Biochemist: The target is a bacterial NIPSNAP family protein: MIVEMREYTLHAGKVPEYLRLYEREGLAIQREILGCMVGYYATEVGPAVNQVVHLWAYDSFEDRLRRRAKLAEHPGWQAYVQKMRPMLAAQSNRLMRPAPFFEEELRP

The starting nanobody, numbered sequentially like the target, is: EVQLVESGGGLVQPGRSLTLSCAASGFTVSSYIMGWYRQAPGKQRELVAAIEGSLTGYADSVKGRFTISRDNAKNSIYLQMNSLRPEDTALYYCAAFSLDTGGFYWGQGTQVTVSS

Predicted starting complex, target first:
């Protein structure tokens, strides 16, 4: 099992609009196709005030690649990304292993 | 201005090998998820192989027989197809997509026919 943490930096003041758009147009598609949302957060207090962090679990690196490719070809997702992209200033990611004591909580 | 041009398709006998190429222009292949899709007559288009950074992934039906690769200097991707079977007969498409920028592009396709 691997977990991907993705960090989005939105343009100043865009986090509320981003989250509303995501909930309305992207959330259901992404959740169904990627399969396991570990968490989805926005900065409440801290230096990265315009940042959203979201985490996803996959069975393997290959599983992640197949699911991300399937997401990318989805017409509803493509339409969502066209609306979302102007709000996005930067993004980064890292691929991690869940700690052994937490991995059992991520199993369906 | 974005273009994907597939080449290398043809008629081959079962058990033989073929290499497909996809030359990209208007974007850098290393910045995208690159993939090969195929569509047989009367069937849905299916993902065959994908590459993102150093990671690769394959459909179960082609694992161990097909290999995707990327050449950044030539801005191209390849599909090495070994041990070809009649059921591999399809129109093969190169695809490029970025979840980050929203770009999504298809090539025109190259025909692969595997028959005796």
């Amino acid at each position: 099992m691997i977990v991907e943490m993705r960090e989005y930096t939105l343009h100043a003041g865009k986090v509320p609009e981003y989250l509303r758009l995501y909930e309305r147009e992207g959330l259901a598609i992404q959740r169904e196709i990627l399969g396991c949302m570990v968490g989805y957060y926005a900065t409440e207090v801290g230096p990265a005030v315009n940042q959203v962090v979201h985490l996803w679990a996959y069975d393997s690196f290959e599983d992640r690649l197949r699911r991300r490719a399937k997401l990318a070809e989805h017409p509803g997702w493509q339409a969502y990304v066209q609306k979302m992209r102007p709000m996005l200033a930067a993004q980064s990611n890292r691929l991690m292993r869940p700690a052994p004591f937490f991995e059992e909580e991520l199993r369906p | 201005e974005v273009q994907l041009v597939e080449s290398g398709g043809g008629l081959v006998q079962p058990g033989r090998s073929l290499t497909l190429s996809c030359a990209a222009s208007g974007f850098t292949v290393s910045s995208y998820i690159m993939g090969w899709y195929r569509q047989a007559p009367g069937k849905q288009r299916e993902l065959v192989a994908a590459i993102e950074g150093s990671l690769t992934g394959y459909a179960d039906s082609v694992k161990g027989r097909f290999t995707i690769s990327r050449d950044n200097a030539k801005n191209s991707i390849y599909l090495q197809m070994n041990s070809l079977r009649p059921e591999d007969t399809a129109l093969y498409y190169c695809a490029a997509f970025s979840l980050d920028t929203g770009g999504f592009y298809w090539g025109q396709g190259t025909q692969v026919t595997v028959s005796s």

Structural biologist: None of these binders has been made or assayed; all structures and outcomes are predictions.

Biochemist: Is p.Asp100Asn, in the nanobody's CDR3, deleterious to binding?

Structural biologist: No, it is predicted to be neutral. Neither version docks convincingly, and the starting design remains the parent, our best so far.

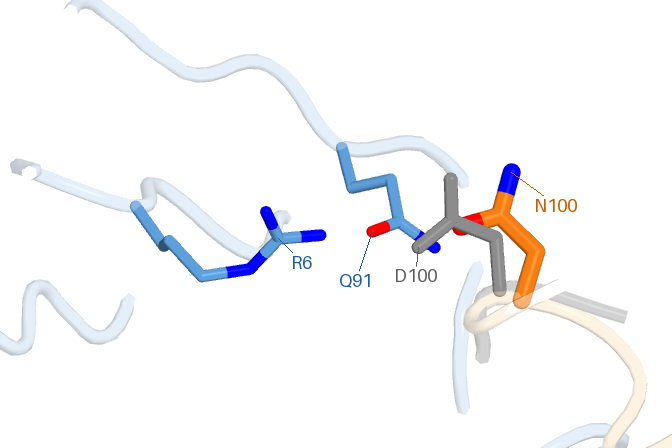
The p.Asp100Asn site, old side chain gray and new orange, with target Arg6 and Gln91 in blue. Each close-up shows one of several predicted models, with close polar atoms joined by dashes; a bond that most other predictions lack is treated as absent in the text.

Biochemist: Suppose someone swaps in p.Glu52Gln, removing a CDR2 charge. Is that an upgrade?

Structural biologist: No, a predicted downgrade. The charge may matter, but there is no reliable pose to show why.

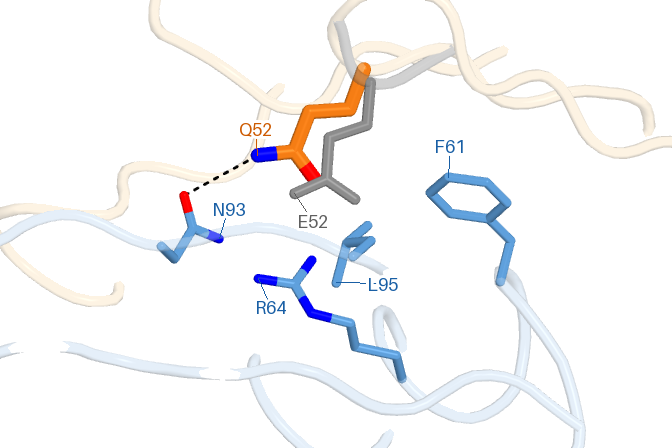
Mutation p.Glu52Gln with target Phe61, Arg64, Asn93 and Leu95, the parent overlaid on the variant's pose.

Biochemist: Tell me whether p.Tyr58Trp in CDR2 plus p.Asp100Tyr leaves binding better or worse.

Structural biologist: Neither; modelled binding looks about equal. With these larger aromatics, the placement is still uncertain.

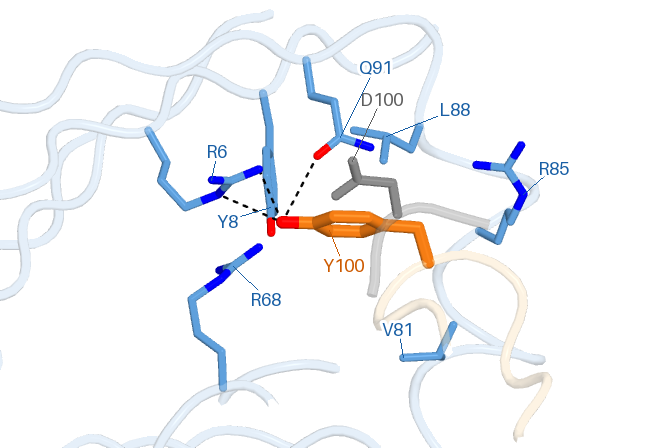
Mutation p.Asp100Tyr amid target residues including Arg6, Tyr8, Arg85 and Gln91.

Biochemist: Does p.Leu55Ser, a small polar replacement in CDR2, improve binding, or is it a liability?

Structural biologist: Neither; it computes as neutral, again without dependable contacts to interpret.

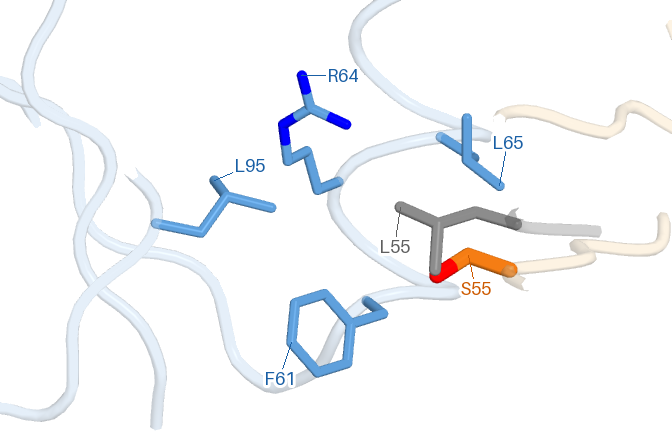
Mutation p.Leu55Ser with target Phe61, Arg64, Leu65 and Leu95.

Biochemist: Is p.Ala50Leu in CDR2, with p.Phe97Val and p.Leu99Tyr in CDR3, deleterious?

Structural biologist: Yes, deleterious in the prediction. The pose stays unresolved, and no single mutation can be blamed.

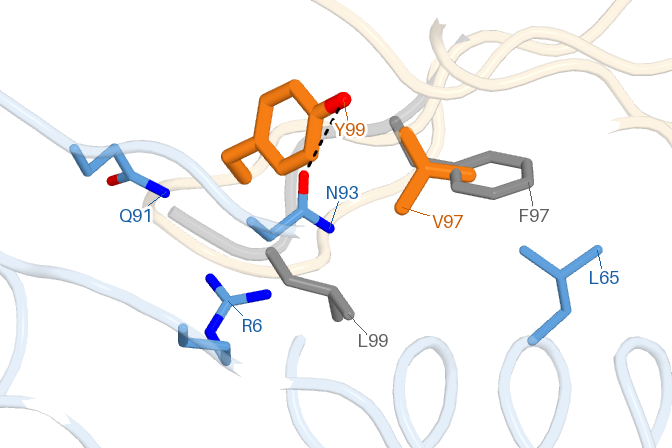
Mutations p.Leu99Tyr and p.Phe97Val with target Arg6, Leu65, Gln91 and Asn93, the parent overlaid on the variant's pose.

Biochemist: Would combining p.Gly57Thr in CDR2 with p.Asp100Asn be an upgrade?

Structural biologist: Yes, a predicted upgrade, and this becomes the parent. A credible pose emerges: Thr57 rests against target Glu62, Leu65 and Arg66, while Asn100 makes a backbone hydrogen bond with target Gln91. Since p.Asp100Asn alone is neutral, threonine probably makes the difference, perhaps by giving the target helix a side chain to touch and restricting a flexible backbone.

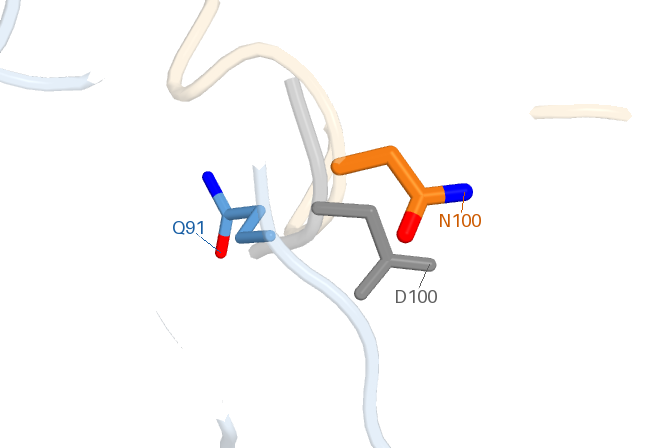
Mutation p.Asp100Asn with target Gln91, the previous parent overlaid on the new pose.

Biochemist: In CDR3, Phe97 now contacts target Arg68, Ala69 and Ala72, and Phe104 meets target Ala72, Glu73 and Gln78. Leu99 lies against target Arg6 and Arg68, with backbone hydrogen bonds to Arg6 and Gln91. Is binding better or worse with p.Phe97Tyr, p.Leu99Asp and p.Phe104Ile?

Structural biologist: Worse, as modelled, and the pose becomes unreliable. Several hydrophobic contacts change together, so the cause is unclear.

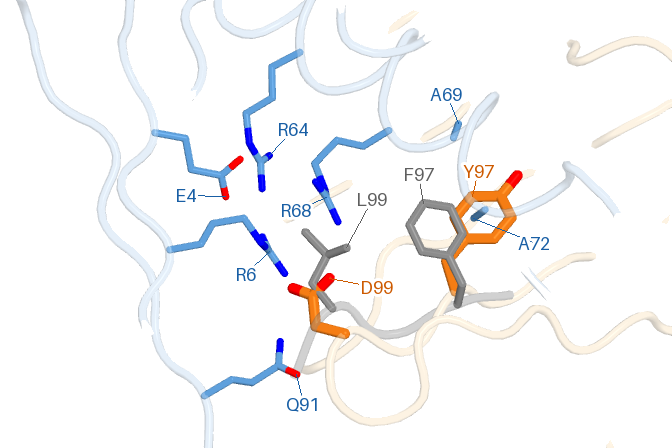
Mutations p.Leu99Asp and p.Phe97Tyr with target residues including Glu4, Arg6, Arg68 and Ala72.

Biochemist: The parent's Thr56 grazes target Glu62 and Leu65, its Tyr58 brushes Glu62, and its Gly103 hardly reaches target Arg85. Do p.Thr56Ser, p.Tyr58Arg and p.Gly103Leu improve binding, or are they a liability?

Structural biologist: They improve predicted binding, and all carry forward. Ser56 stays peripheral, Arg58 has no consistent partner, and Leu103 lies against target Arg85, although Leu99 stops packing against target Arg6. Leucine covering arginine's aliphatic stem could explain the gain, but it isn't isolated.

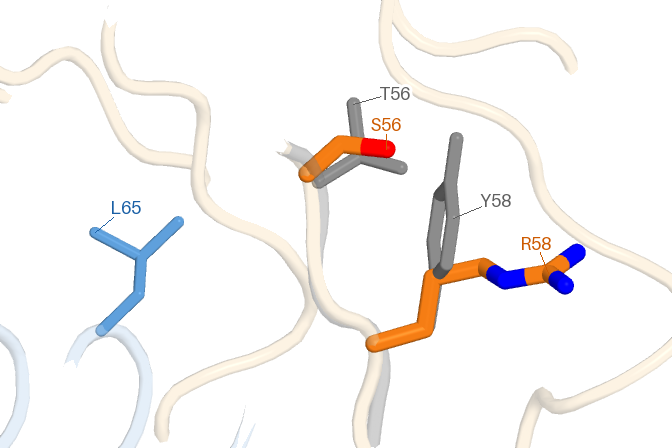
Mutations p.Thr56Ser and p.Tyr58Arg with target Leu65.

Biochemist: Ser56 only skims target Glu62 and Leu65. Is p.Ser56Tyr deleterious?

Structural biologist: Yes, it is predicted to be. The ring adds no real contact, and the binder's Thr101 loses a backbone hydrogen bond to target Arg85. Bulk here may shift how the nanobody sits.

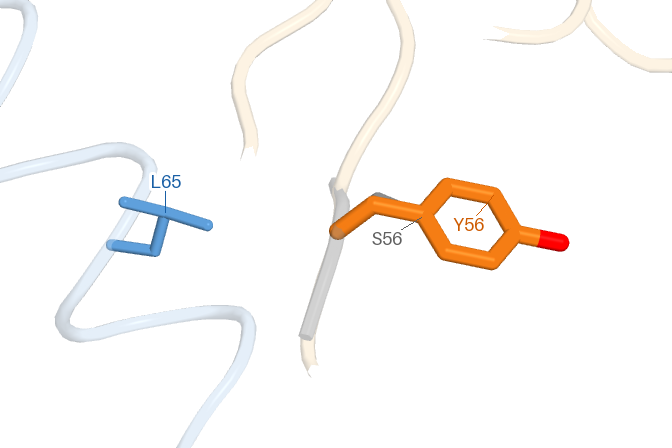
Mutation p.Ser56Tyr beside target Leu65.

Biochemist: Thr57 sits on target Glu62, Leu65 and Arg66. Leu99 touches target Arg68 and bonds to Arg6 and, like Asn100, to target Gln91. Suppose we swap in p.Thr57Leu, p.Leu99Asp and p.Asn100Thr. An upgrade?

Structural biologist: No, a computed downgrade. Leu57 keeps the same partners. Asp99 forms salt bridges with target Arg6, Arg64 and Arg68, but approaches the target's negative Glu4. Thr100 touches Gln91, yet both backbone bonds to that residue vanish. Framework Tyr37 loses its bond to target Ala69, and framework Leu47 leaves target Arg66 and Ala69. Repulsion and these losses may outweigh the salt bridges.

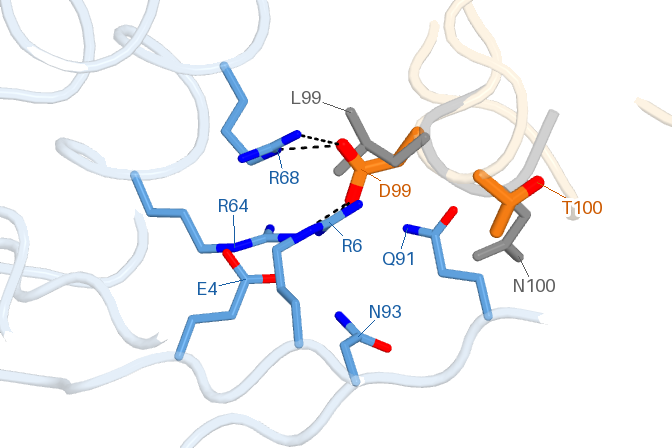
Mutations p.Leu99Asp and p.Asn100Thr with target residues including Glu4, Arg6, Arg64, Arg68 and Gln91.

Biochemist: The parent retains those Leu99 and Asn100 contacts, with Phe104 against target Ala72, Glu73 and Gln78. Tell me whether p.Leu99Gln, p.Asn100Gln and p.Phe104Met leave binding better or worse.

Structural biologist: Far worse, by prediction, with no trustworthy pose left. These flexible side chains might fit CDR3 poorly to the target, but their effects can't be separated.

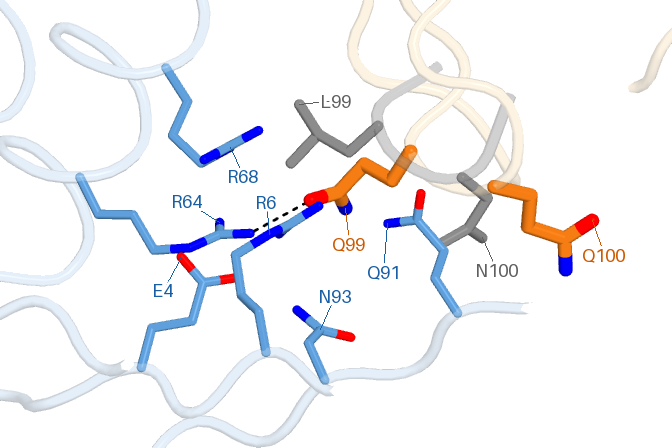
Mutations p.Leu99Gln and p.Asn100Gln with target residues including Arg6, Arg68 and Gln91.

Biochemist: Leu55 leans on target Phe61 and Leu65. Is p.Leu55Ile an improvement or a liability?

Structural biologist: It improves modelled binding and joins the parent. Ile55 contacts target Phe61 and Glu62, and framework Leu47 gains target Lys70. Branching nearer the backbone may seat the binder more snugly along the helix.

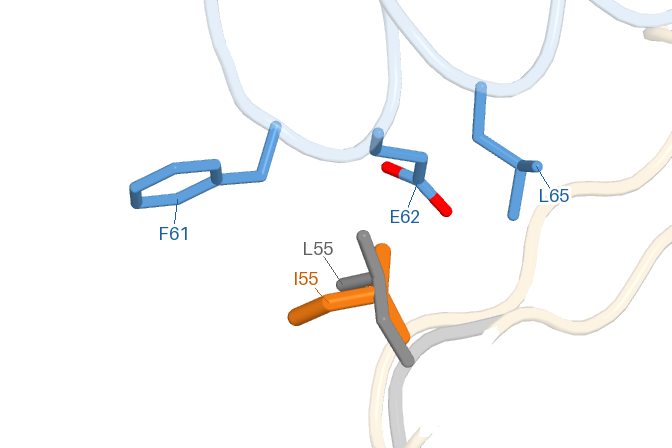
Mutation p.Leu55Ile with target Phe61, Glu62 and Leu65.

Biochemist: Back to Thr57, against target Glu62, Leu65 and Arg66. Is p.Thr57Arg deleterious?

Structural biologist: Yes, severely so in the prediction, and the docking becomes uncertain. A long cation probably fits badly where threonine sits, especially beside the target's positive Arg66.

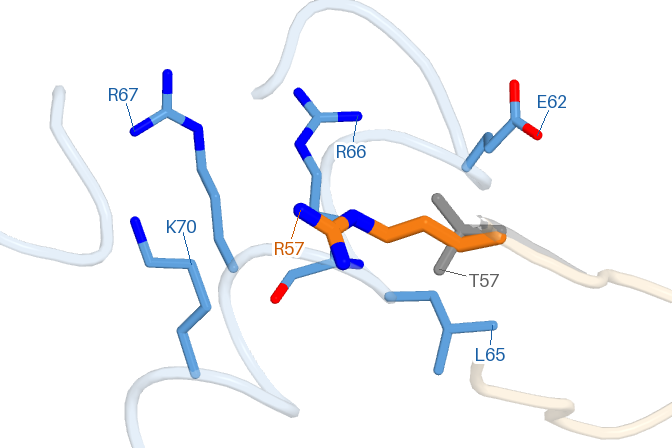
Mutation p.Thr57Arg overlaid on the parent's pose, with target Glu62, Leu65, Arg66, Arg67 and Lys70.

Biochemist: Suppose Ser56, still at the fringe of target Glu62 and Leu65, loses its hydroxyl through p.Ser56Ala. An upgrade?

Structural biologist: No, more of a wash in the model, so serine stays. Ala56 is equally marginal, though binder Ile33 picks up target Leu65. The hydroxyl seems dispensable.

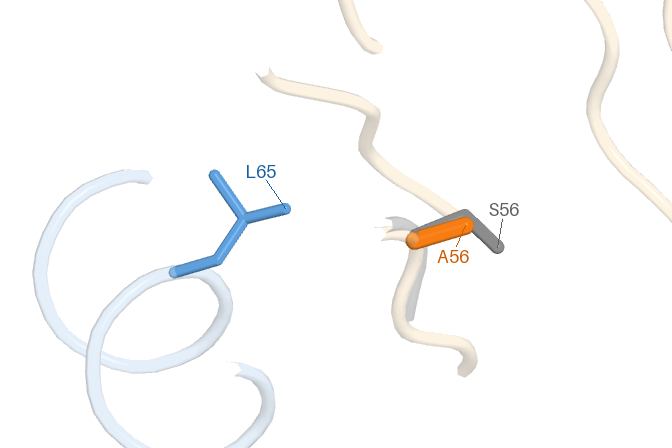
Mutation p.Ser56Ala beside target Leu65.

Biochemist: Phe104 covers target Ala72, Glu73 and Gln78. Does p.Phe104Ile alone leave binding better or worse?

Structural biologist: Better, as computed, and it carries forward. Ile104 keeps those partners, and both it and Gly102 gain backbone hydrogen bonds to target Gln78. Leu99 regains packing with target Arg6 and Leu103 reaches target Val81, though Thr101 loses its bond to target Arg85. The smaller side chain may let CDR3 settle closer. The earlier setback involving Ile104 therefore probably reflects the accompanying mutations, though the parent differs.

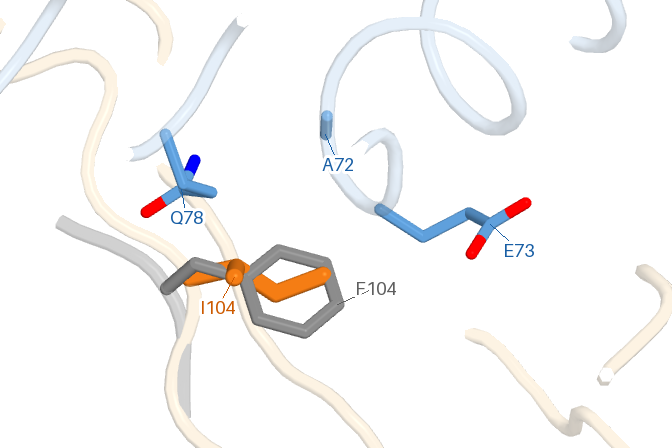
Mutation p.Phe104Ile with target Ala72, Glu73 and Gln78.

Biochemist: Ile55 now meets target Phe61 and Glu62, Thr57 target Leu65 and Arg66, and Leu99 target Arg6, Arg68 and Gln91. Do p.Ile55Val, p.Thr57Val and p.Leu99Asp improve binding, or are they a liability?

Structural biologist: A predicted liability. Both valines retain helix contacts, Ile33 gains target Leu65, and Arg58 makes a backbone bond with target Arg66, but Leu47 loses target Arg66 and Lys70. Asp99 pairs with target Arg6 and Arg68, again near Glu4. Every Asp99 variant fares worse, suggesting costs from repulsion and burying a charge, although that mutation never appears alone.

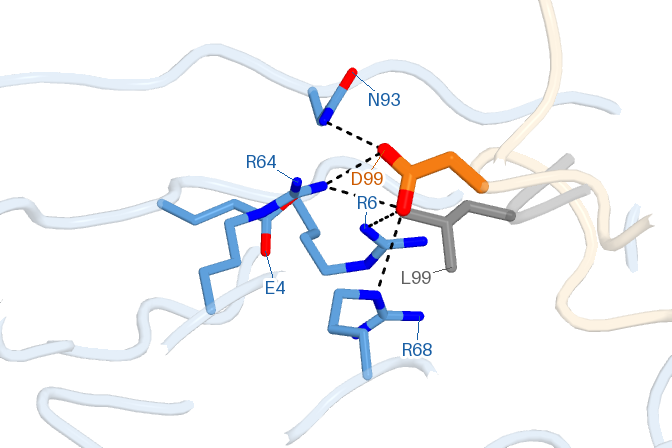
Mutation p.Leu99Asp with target Glu4, Arg6, Arg64, Arg68 and Asn93.

Biochemist: Leu103 spans target Val81, Gln82 and Arg85, while Ser56 still grazes target Glu62 and Leu65. Is p.Ser56Tyr with p.Leu103Val deleterious?

Structural biologist: Yes, predicted binding is far worse. Tyr56 remains marginal, and Val103 keeps only Arg85. Both backbone bonds to target Gln78 disappear and Leu47 loses target Lys70, although Ile33 gains target Leu65. Tyrosine alone hurts an earlier parent; valine's shorter reach plausibly adds to the damage.

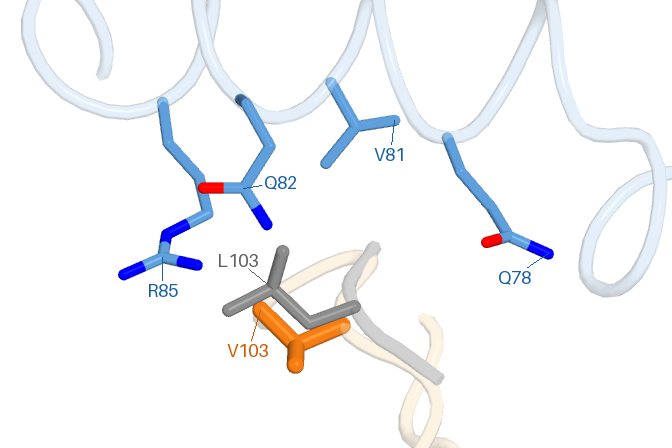
Mutation p.Leu103Val with target Gln78, Val81, Gln82 and Arg85.

Biochemist: Which design comes out best overall?

Structural biologist: The one carrying p.Leu55Ile, p.Thr56Ser, p.Gly57Thr, p.Tyr58Arg, p.Asp100Asn, p.Gly103Leu and p.Phe104Ile: EVQLVESGGGLVQPGRSLTLSCAASGFTVSSYIMGWYRQAPGKQRELVAAIEGSISTRADSVKGRFTISRDNAKNSIYLQMNSLRPEDTALYYCAAFSLNTGLIYWGQGTQVTVSS

Its predicted binding is far better than the starting design's, with moderate confidence in the interface.

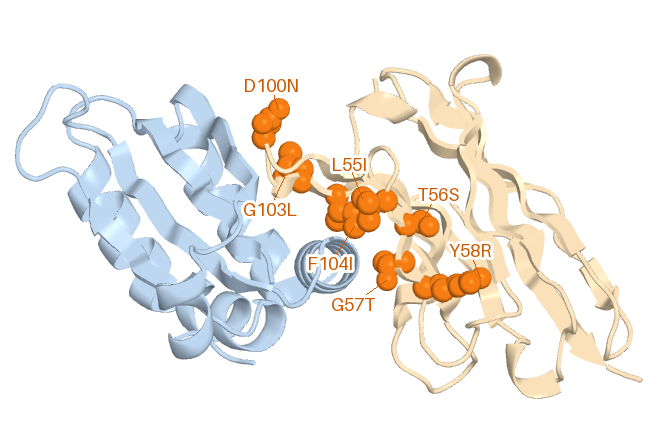
The final complex, target pale blue and binder pale orange, with mutated side chains as orange spheres.

Biochemist: So what does this target want from a binder?

Structural biologist: The predictions favor compact, branched side chains against the target's helical face from Phe61 to Arg66: isoleucine at binder position 55 and threonine at 57. Nearby, Ala50 touches target Leu65, and Glu52 forms a salt bridge with target Arg64, which may explain the preference for glutamate over glutamine. Phe97 and framework Tyr37, Leu47 and Trp106 extend the coverage to target Glu73.

In CDR3, they favor aliphatic side chains supported by backbone hydrogen bonds: Leu99 against target Arg6 and Arg68, Leu99 and Asn100 bonding to target Gln91, Leu103 across target Val81, Gln82 and Arg85, and Ile104 with Gly102 bonding to target Gln78.

They favor keeping binder position 56 small, and disfavor tyrosine there and arginine at 57. On evidence from combined mutations only, they also disfavor shortening Leu103 or making position 99 polar or acidic, however inviting the target's arginines look.